# Substitutions in a nanobody against a Corynebacterium DUF4192 family protein

The target is a DUF4192 family protein from Corynebacterium, possibly a single domain of it.

Target sequence: MTTELAKGYEHYLDRIARGEVTTTKFDQPALEQLAEYVAHTECRDLFFDRTPNKLEGQAWETIASQADSAHVRANAWCLAAFHTTEHKTIPHYIAMAQRAVPDHSLANMMSRIYEIATPYGFAHALARGGRSARELFEGRGFVLGLPTVTS

Starting nanobody, numbered sequentially: QVQLQESGGGLVQAGGSLRLSCAASGQTSSIDVVGWFRQAPGKEREFVALIFLEFGVTYYADSVQGRFTISRDNAETTVYLQMNSLKPEDTAVYYCAANLKGSTTKLLEFEYWGQGTQVTVSS

Here is the predicted structure of the unmutated complex.
């Protein structure tokens, strides 16, 4: 169940990335569900196993601006930083995450990678991190999945 | 205080593979990032690969990209460097290095170092 729910939201992100859904027309409950998932480190990390995309980044910016939880805001800002097509704006997104959670480990790591990476290298390193997180869970014999969501 | 010990070096023919291990002891829960460096005779030490332990993000020097893979053991404090398609120019002493959480040192300037393990690739 958890794995199929995660795959469902990955497909939703794919539709956003292709321009098939706009953030102004998104079902608000779907954005709230994504925010709930990104609160969990395992789900957050899986969301990096993607190709950077401007429209997807805008969805994460929307979540970051709406969420009540500082931890959710920080995680969403990090995903926005990953998805931006303008390398120079990455420090802004990282700073927004750090303002939400001052010692946010992922934001701090991304800032350090930014110091040495080319634009391609930055996104590639983070996507590899997401791929590695997915492989780790699958290597343990777990079905790739998110924490159980109960109604 | 952290101590690092490399192992797995040796002699291998060009095109072959080796797997290096970096075992950490001491305050290992404080380690944030582990890197591999190498130094050939008469040359400066050069960066090879690194891994952030919390998220598993990896970064590689251009010269080894696609041939080397850095990874970690989830249950232990051991980091590995899988070296495939080895070339004679990969011959060097390989060092692992680590920084702790909260370090202000630049990413590629490491505080803790192992003693090194020799890798020799014959033509």

All structures and binding effects described here are computed predictions, and none has been measured.

## 1. T58N

Against the starting design, which is the first template, T58N likely ties on predicted binding. The substitution exchanges one small polar side chain for another in CDR2. Neither sequence can be placed reliably on the target, so contacts cannot explain the tie. Thr58 stays.

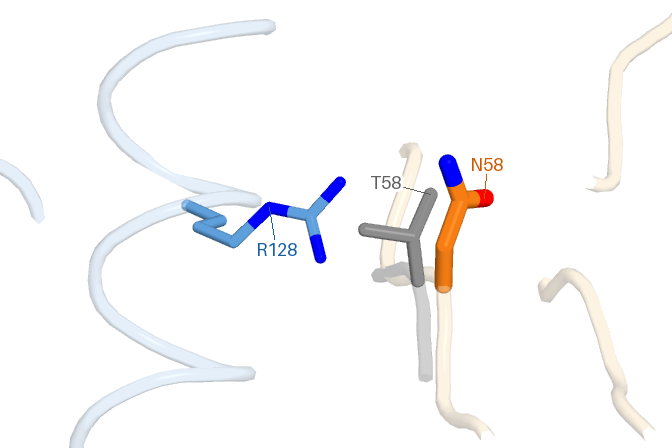
T58N is shown with target Arg128, with the old side chain in gray, the new one in orange and the target residue in blue. The close-ups each come from a single predicted structure, whose polar contacts are dashed; the text follows the consensus of the predictions, so the two can differ.

## 2. Y59L

Y59L may leave the binder about as potent as the template in modelled binding. An aromatic CDR2 residue becomes a smaller aliphatic one. With the binding mode uncertain in both cases, the tie says little about the value of the ring, and Tyr59 is retained.

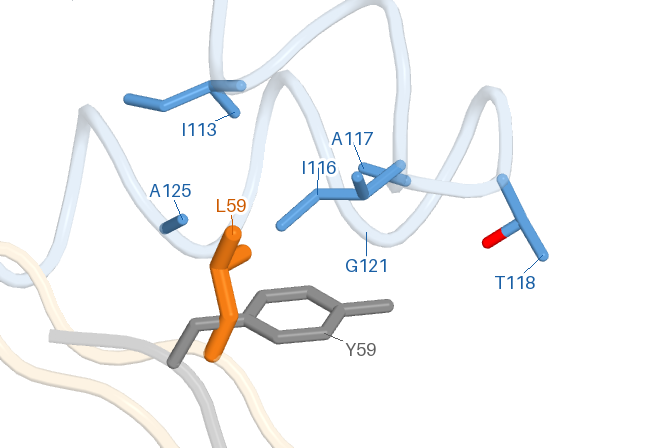
Y59L is shown with target residues including Ile113, Ile116, Ala117 and Gly121.

## 3. V33I

Once V33I is in the sequence, affinity is predicted to be lower. Isoleucine adds one carbon to a branched CDR1 side chain, but neither design has a dependable interface from which to infer a cause. The template keeps Val33.

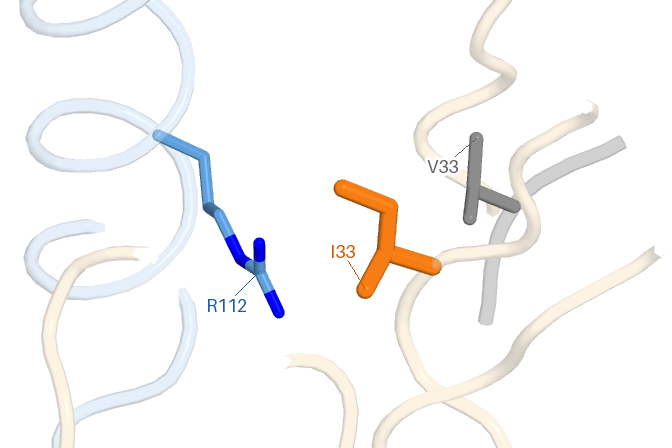
V33I is shown with target Arg112.

## 4. N99D

N99D probably makes no difference to computed binding. It turns a CDR3 amide into a negatively charged carboxylate of similar reach. The binder still has no well-defined position on the target, and the substitution is dropped.

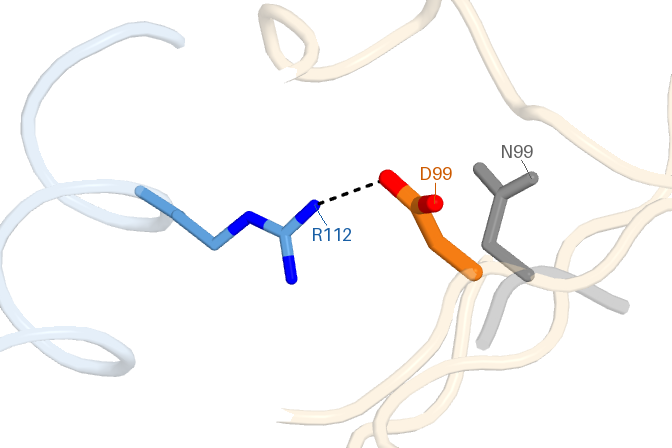
N99D is shown with target Arg112.

## 5. F55G and V57H

Against the template, F55G with V57H likely loses on predicted binding. CDR2 gives up an aromatic ring for flexible glycine, and a valine for the more polar histidine. Loss of hydrophobic surface may matter, but both complexes are uncertain and the two effects cannot be separated. Neither substitution is kept.

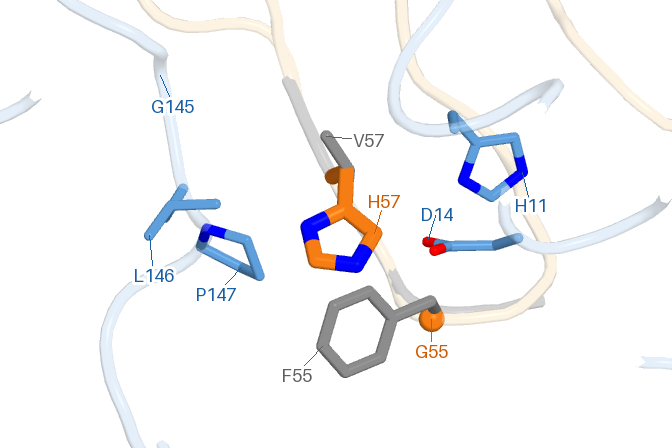
F55G and V57H are shown with target His11, Asp14 and Gly145 to Pro147, with the old binder laid onto the new pose.

## 6. N99Q

N99Q may render the binder more potent than the template in modelled binding. A defined interface now appears, in which Gln99 of CDR3 forms a hydrogen bond with target Arg112.

Glutamine is one methylene longer than asparagine or aspartate. Since aspartate brings no gain despite a charge that complements arginine, reach seems to matter more than charge here. This variant becomes the template.

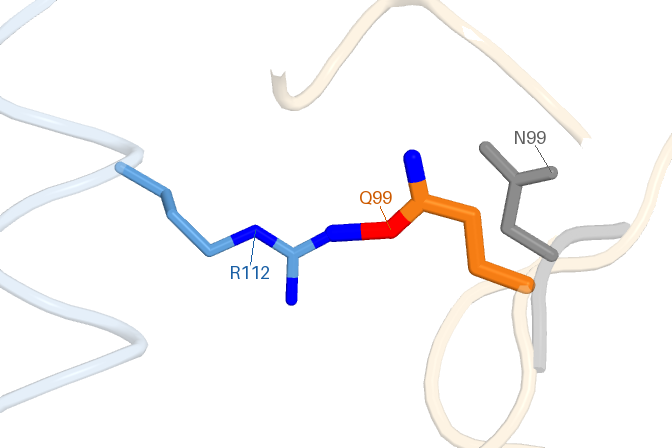
N99Q is shown with target Arg112.

## 7. L108G

Once L108G is in the sequence, affinity is expected to be much lower. Leu108 of CDR3 rests against target Ile116, whereas the glycine variant has no reliable placement. Removing the side chain plausibly costs a hydrophobic contact and may also loosen the loop. Leu108 stays.

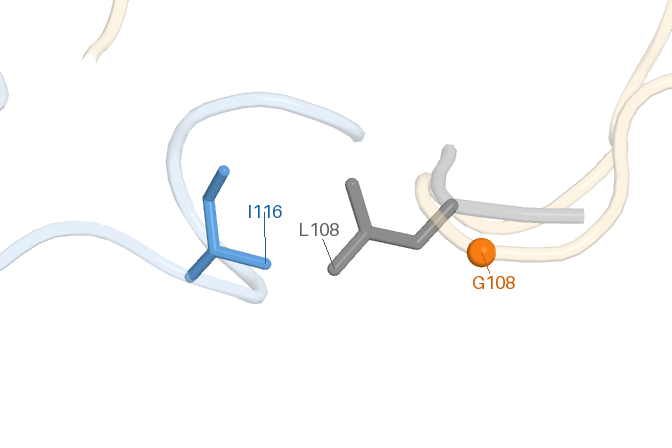
L108G is shown with target Ile116, with the variant laid onto the template's pose.

## 8. D32N

D32N probably leaves computed binding about the same. Asp32 of CDR1 forms a salt bridge with target Arg112, while neutral Asn32 makes no persistent contact. Binder Thr105 meanwhile gains a backbone hydrogen bond to the same arginine. That bond may offset the loss, or the salt bridge may contribute little. The template keeps Asp32.

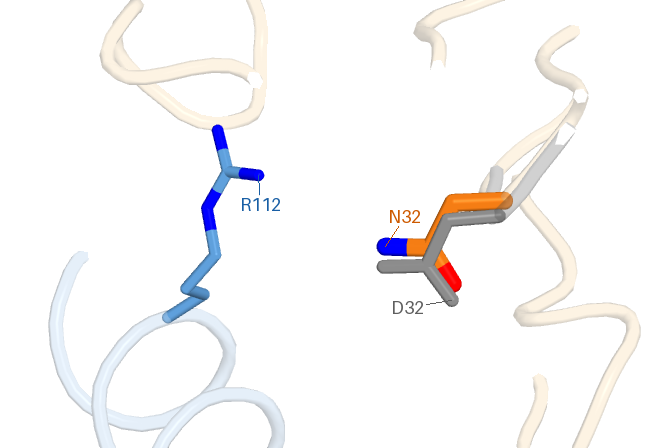
D32N is shown with target Arg112.

## 9. F55P and L107V

Against the template, F55P with L107V likely loses heavily on predicted binding. Phe55 of CDR2 lies against target Asp45, Phe48, Met109 and Gly129, and Leu107 of CDR3 against target Arg112 and Ile116. With both replaced, the binding mode becomes uncertain.

Both new side chains are shorter, and proline also constrains the backbone, so either could disrupt packing. The pair is discarded.

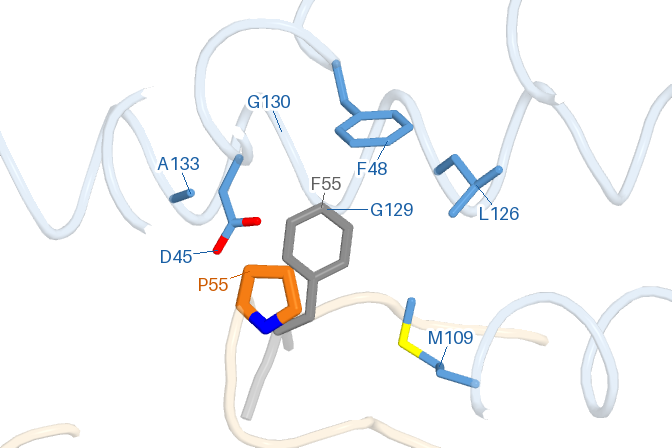
F55P is shown with target residues including Asp45, Phe48, Met109 and Gly129.

## 10. V57Y

V57Y may render the binder far more potent than the template in modelled binding. Val57 of CDR2 touches target Met109 and Ala125. Tyr57 keeps the Met109 contact, reaches target Asp45, Leu126 and Gly129, and forms a hydrogen bond with Asp45. Nearby, binder Thr58 gains backbone and side-chain hydrogen bonds to target Arg128, and binder Phe55 leaves target Met109 and picks up Thr41.

The ring appears to fill space between target helices that valine cannot span, while its hydroxyl suits the aspartate. This variant becomes the template, carrying N99Q with it.

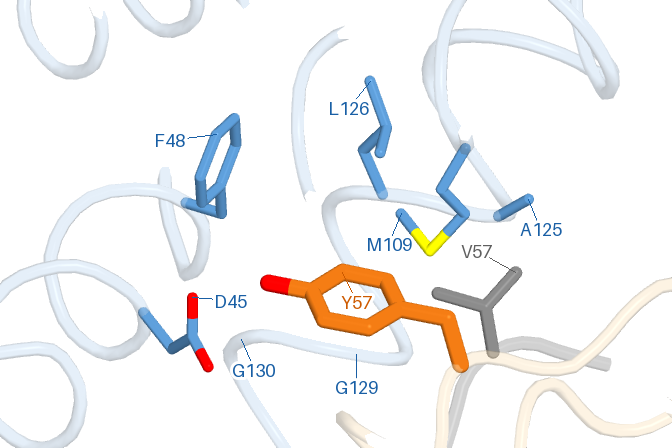
V57Y is shown with target residues including Asp45, Met109, Ala125, Leu126 and Gly129.

## 11. Y59T and T105W

Once Y59T and T105W are in the sequence, affinity is predicted to fall sharply. Tyr59 of CDR2 covers target Ile113, Ile116, Ala117, Gly121 and Ala125, and in this template Thr105 of CDR3 has a backbone hydrogen bond to target Arg112. The variant lacks a dependable interface.

Threonine may be too small to cover that nonpolar patch, or the bulky tryptophan may displace CDR3. Neither effect is isolated, and neither substitution is kept.

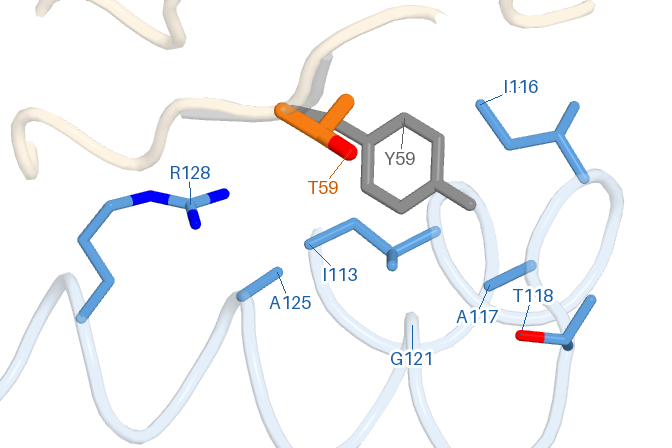
Y59T is shown with target residues including Ile113, Ile116, Ala117 and Ala125, with the variant laid onto the template's pose.

## 12. F55M and L107M

F55M with L107M probably improves computed binding. In CDR2, Phe55 contacts target Thr41, Arg44, Ser105 and Leu106, whereas Met55 contacts Ser105, Leu106 and Met109. In CDR3, Met107 preserves leucine's packing against target Arg112 and Ile116, and adds packing and a backbone hydrogen bond with Glu115. Binder Glu54 loses its hydrogen bond to target Ser105.

Flexible, unbranched methionines may follow this helical surface more closely, although the gain cannot be assigned to either alone. Both enter the template.

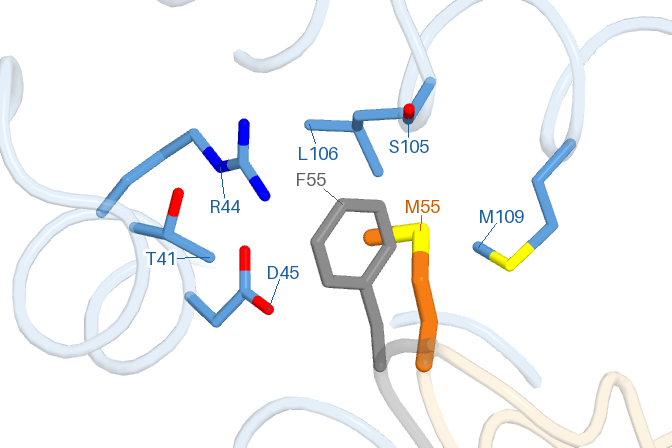
F55M is shown with target residues including Thr41, Arg44, Ser105, Leu106 and Met109.

## 13. F52I

Against the template, F52I likely loses by a wide margin on predicted binding. Phe52 of CDR2 sits on target Met109, Arg112 and Ile113, and with isoleucine the binder can no longer be placed with confidence. Hydrophobicity alone therefore seems insufficient, and the flat ring probably supplies coverage that a branched chain cannot. Phe52 stays.

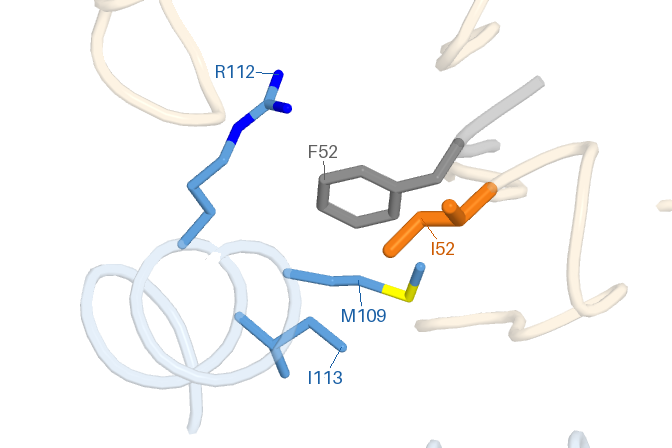
F52I is shown with target Met109, Arg112 and Ile113.

## 14. L50F and Y57V

L50F with Y57V may render the binder far less potent than the template in modelled binding. In CDR2, Phe50 presses against target Ile116, which Leu50 only grazes. Val57 retreats to target Met109 and Ala125, giving up Leu126, Gly129 and the hydrogen bond to Asp45.

Binder Thr58 loses its backbone hydrogen bond to target Arg128, and binder Gln65 its bond to target His124. Binder Glu54 gains a salt bridge to target Arg44 and a hydrogen bond to Ser105, while binder Met55 trades target Leu106 for Asp45.

Variant 10 points to the missing tyrosine as the likely cause, though Phe50 may contribute. The template is unchanged.

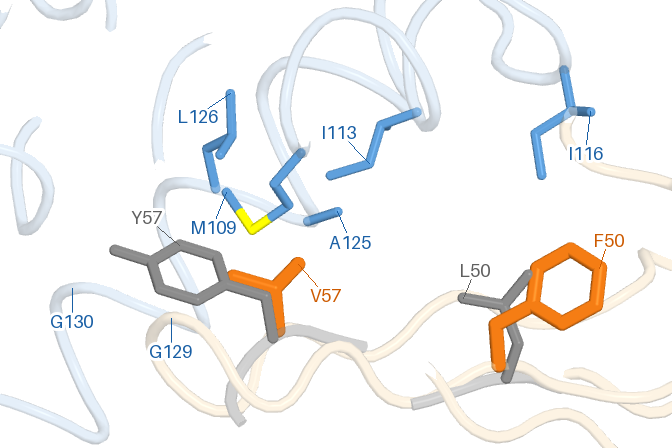
Y57V and L50F are shown with target residues including Met109, Ile116, Ala125 and Leu126.

## 15. Y57F and K106L

Once Y57F and K106L are in the sequence, affinity is expected to be much lower. Phe57 retains the CDR2 ring but lacks the hydroxyl that can bond to target Asp45. Leu106 removes a positive charge from CDR3, where lysine only brushes target Arg112 and Glu115. The resulting complex is poorly defined.

The lost hydroxyl is a plausible cause, but an effect of Leu106 on its loop cannot be excluded. Neither substitution is kept.

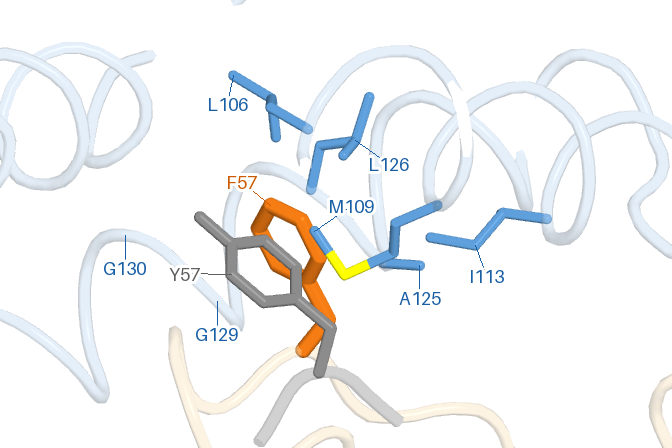
Y57F is shown with target residues including Met109, Leu126 and Gly129.

## The final design and what the target favors

The best design is variant 12, which carries F55M, V57Y, N99Q and L107M. It has a confidently modelled interface and is predicted to bind far better than the starting nanobody.

Final sequence: QVQLQESGGGLVQAGGSLRLSCAASGQTSSIDVVGWFRQAPGKEREFVALIFLEMGYTYYADSVQGRFTISRDNAETTVYLQMNSLKPEDTAVYYCAAQLKGSTTKMLEFEYWGQGTQVTVSS

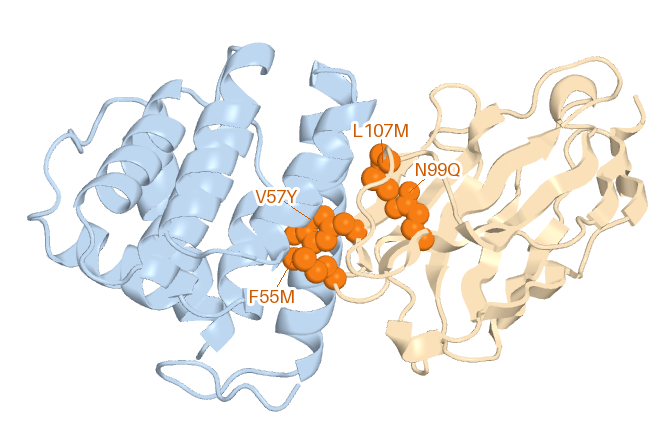
The final complex is shown with the target in pale blue, the binder in pale orange and the side chains that differ from the start as orange spheres.

The predictions favor a binder that covers the target's helices with hydrophobic side chains and places polar groups within reach of its charged residues. Single substitutions support tyrosine at binder position 57, reaching target Asp45, and glutamine at 99, reaching target Arg112. They also support phenylalanine at 52, over target Met109 and Ile113, and leucine at 108, against target Ile116.

Paired substitutions give less direct support to methionines at 55 and 107 and tyrosine at 59. Binder Thr58 and framework Tyr60 engage target Arg128, framework Gln65 bonds to target His124, and binder Thr105 to target Arg112. The salt bridge from binder Asp32 appears dispensable.

The predictions disfavor removing the side chain at 108 or replacing the ring at 52 with a branched chain. With less certainty, they also argue against short side chains at 55, 57, 59 and 107, and against losing the hydroxyl of Tyr57.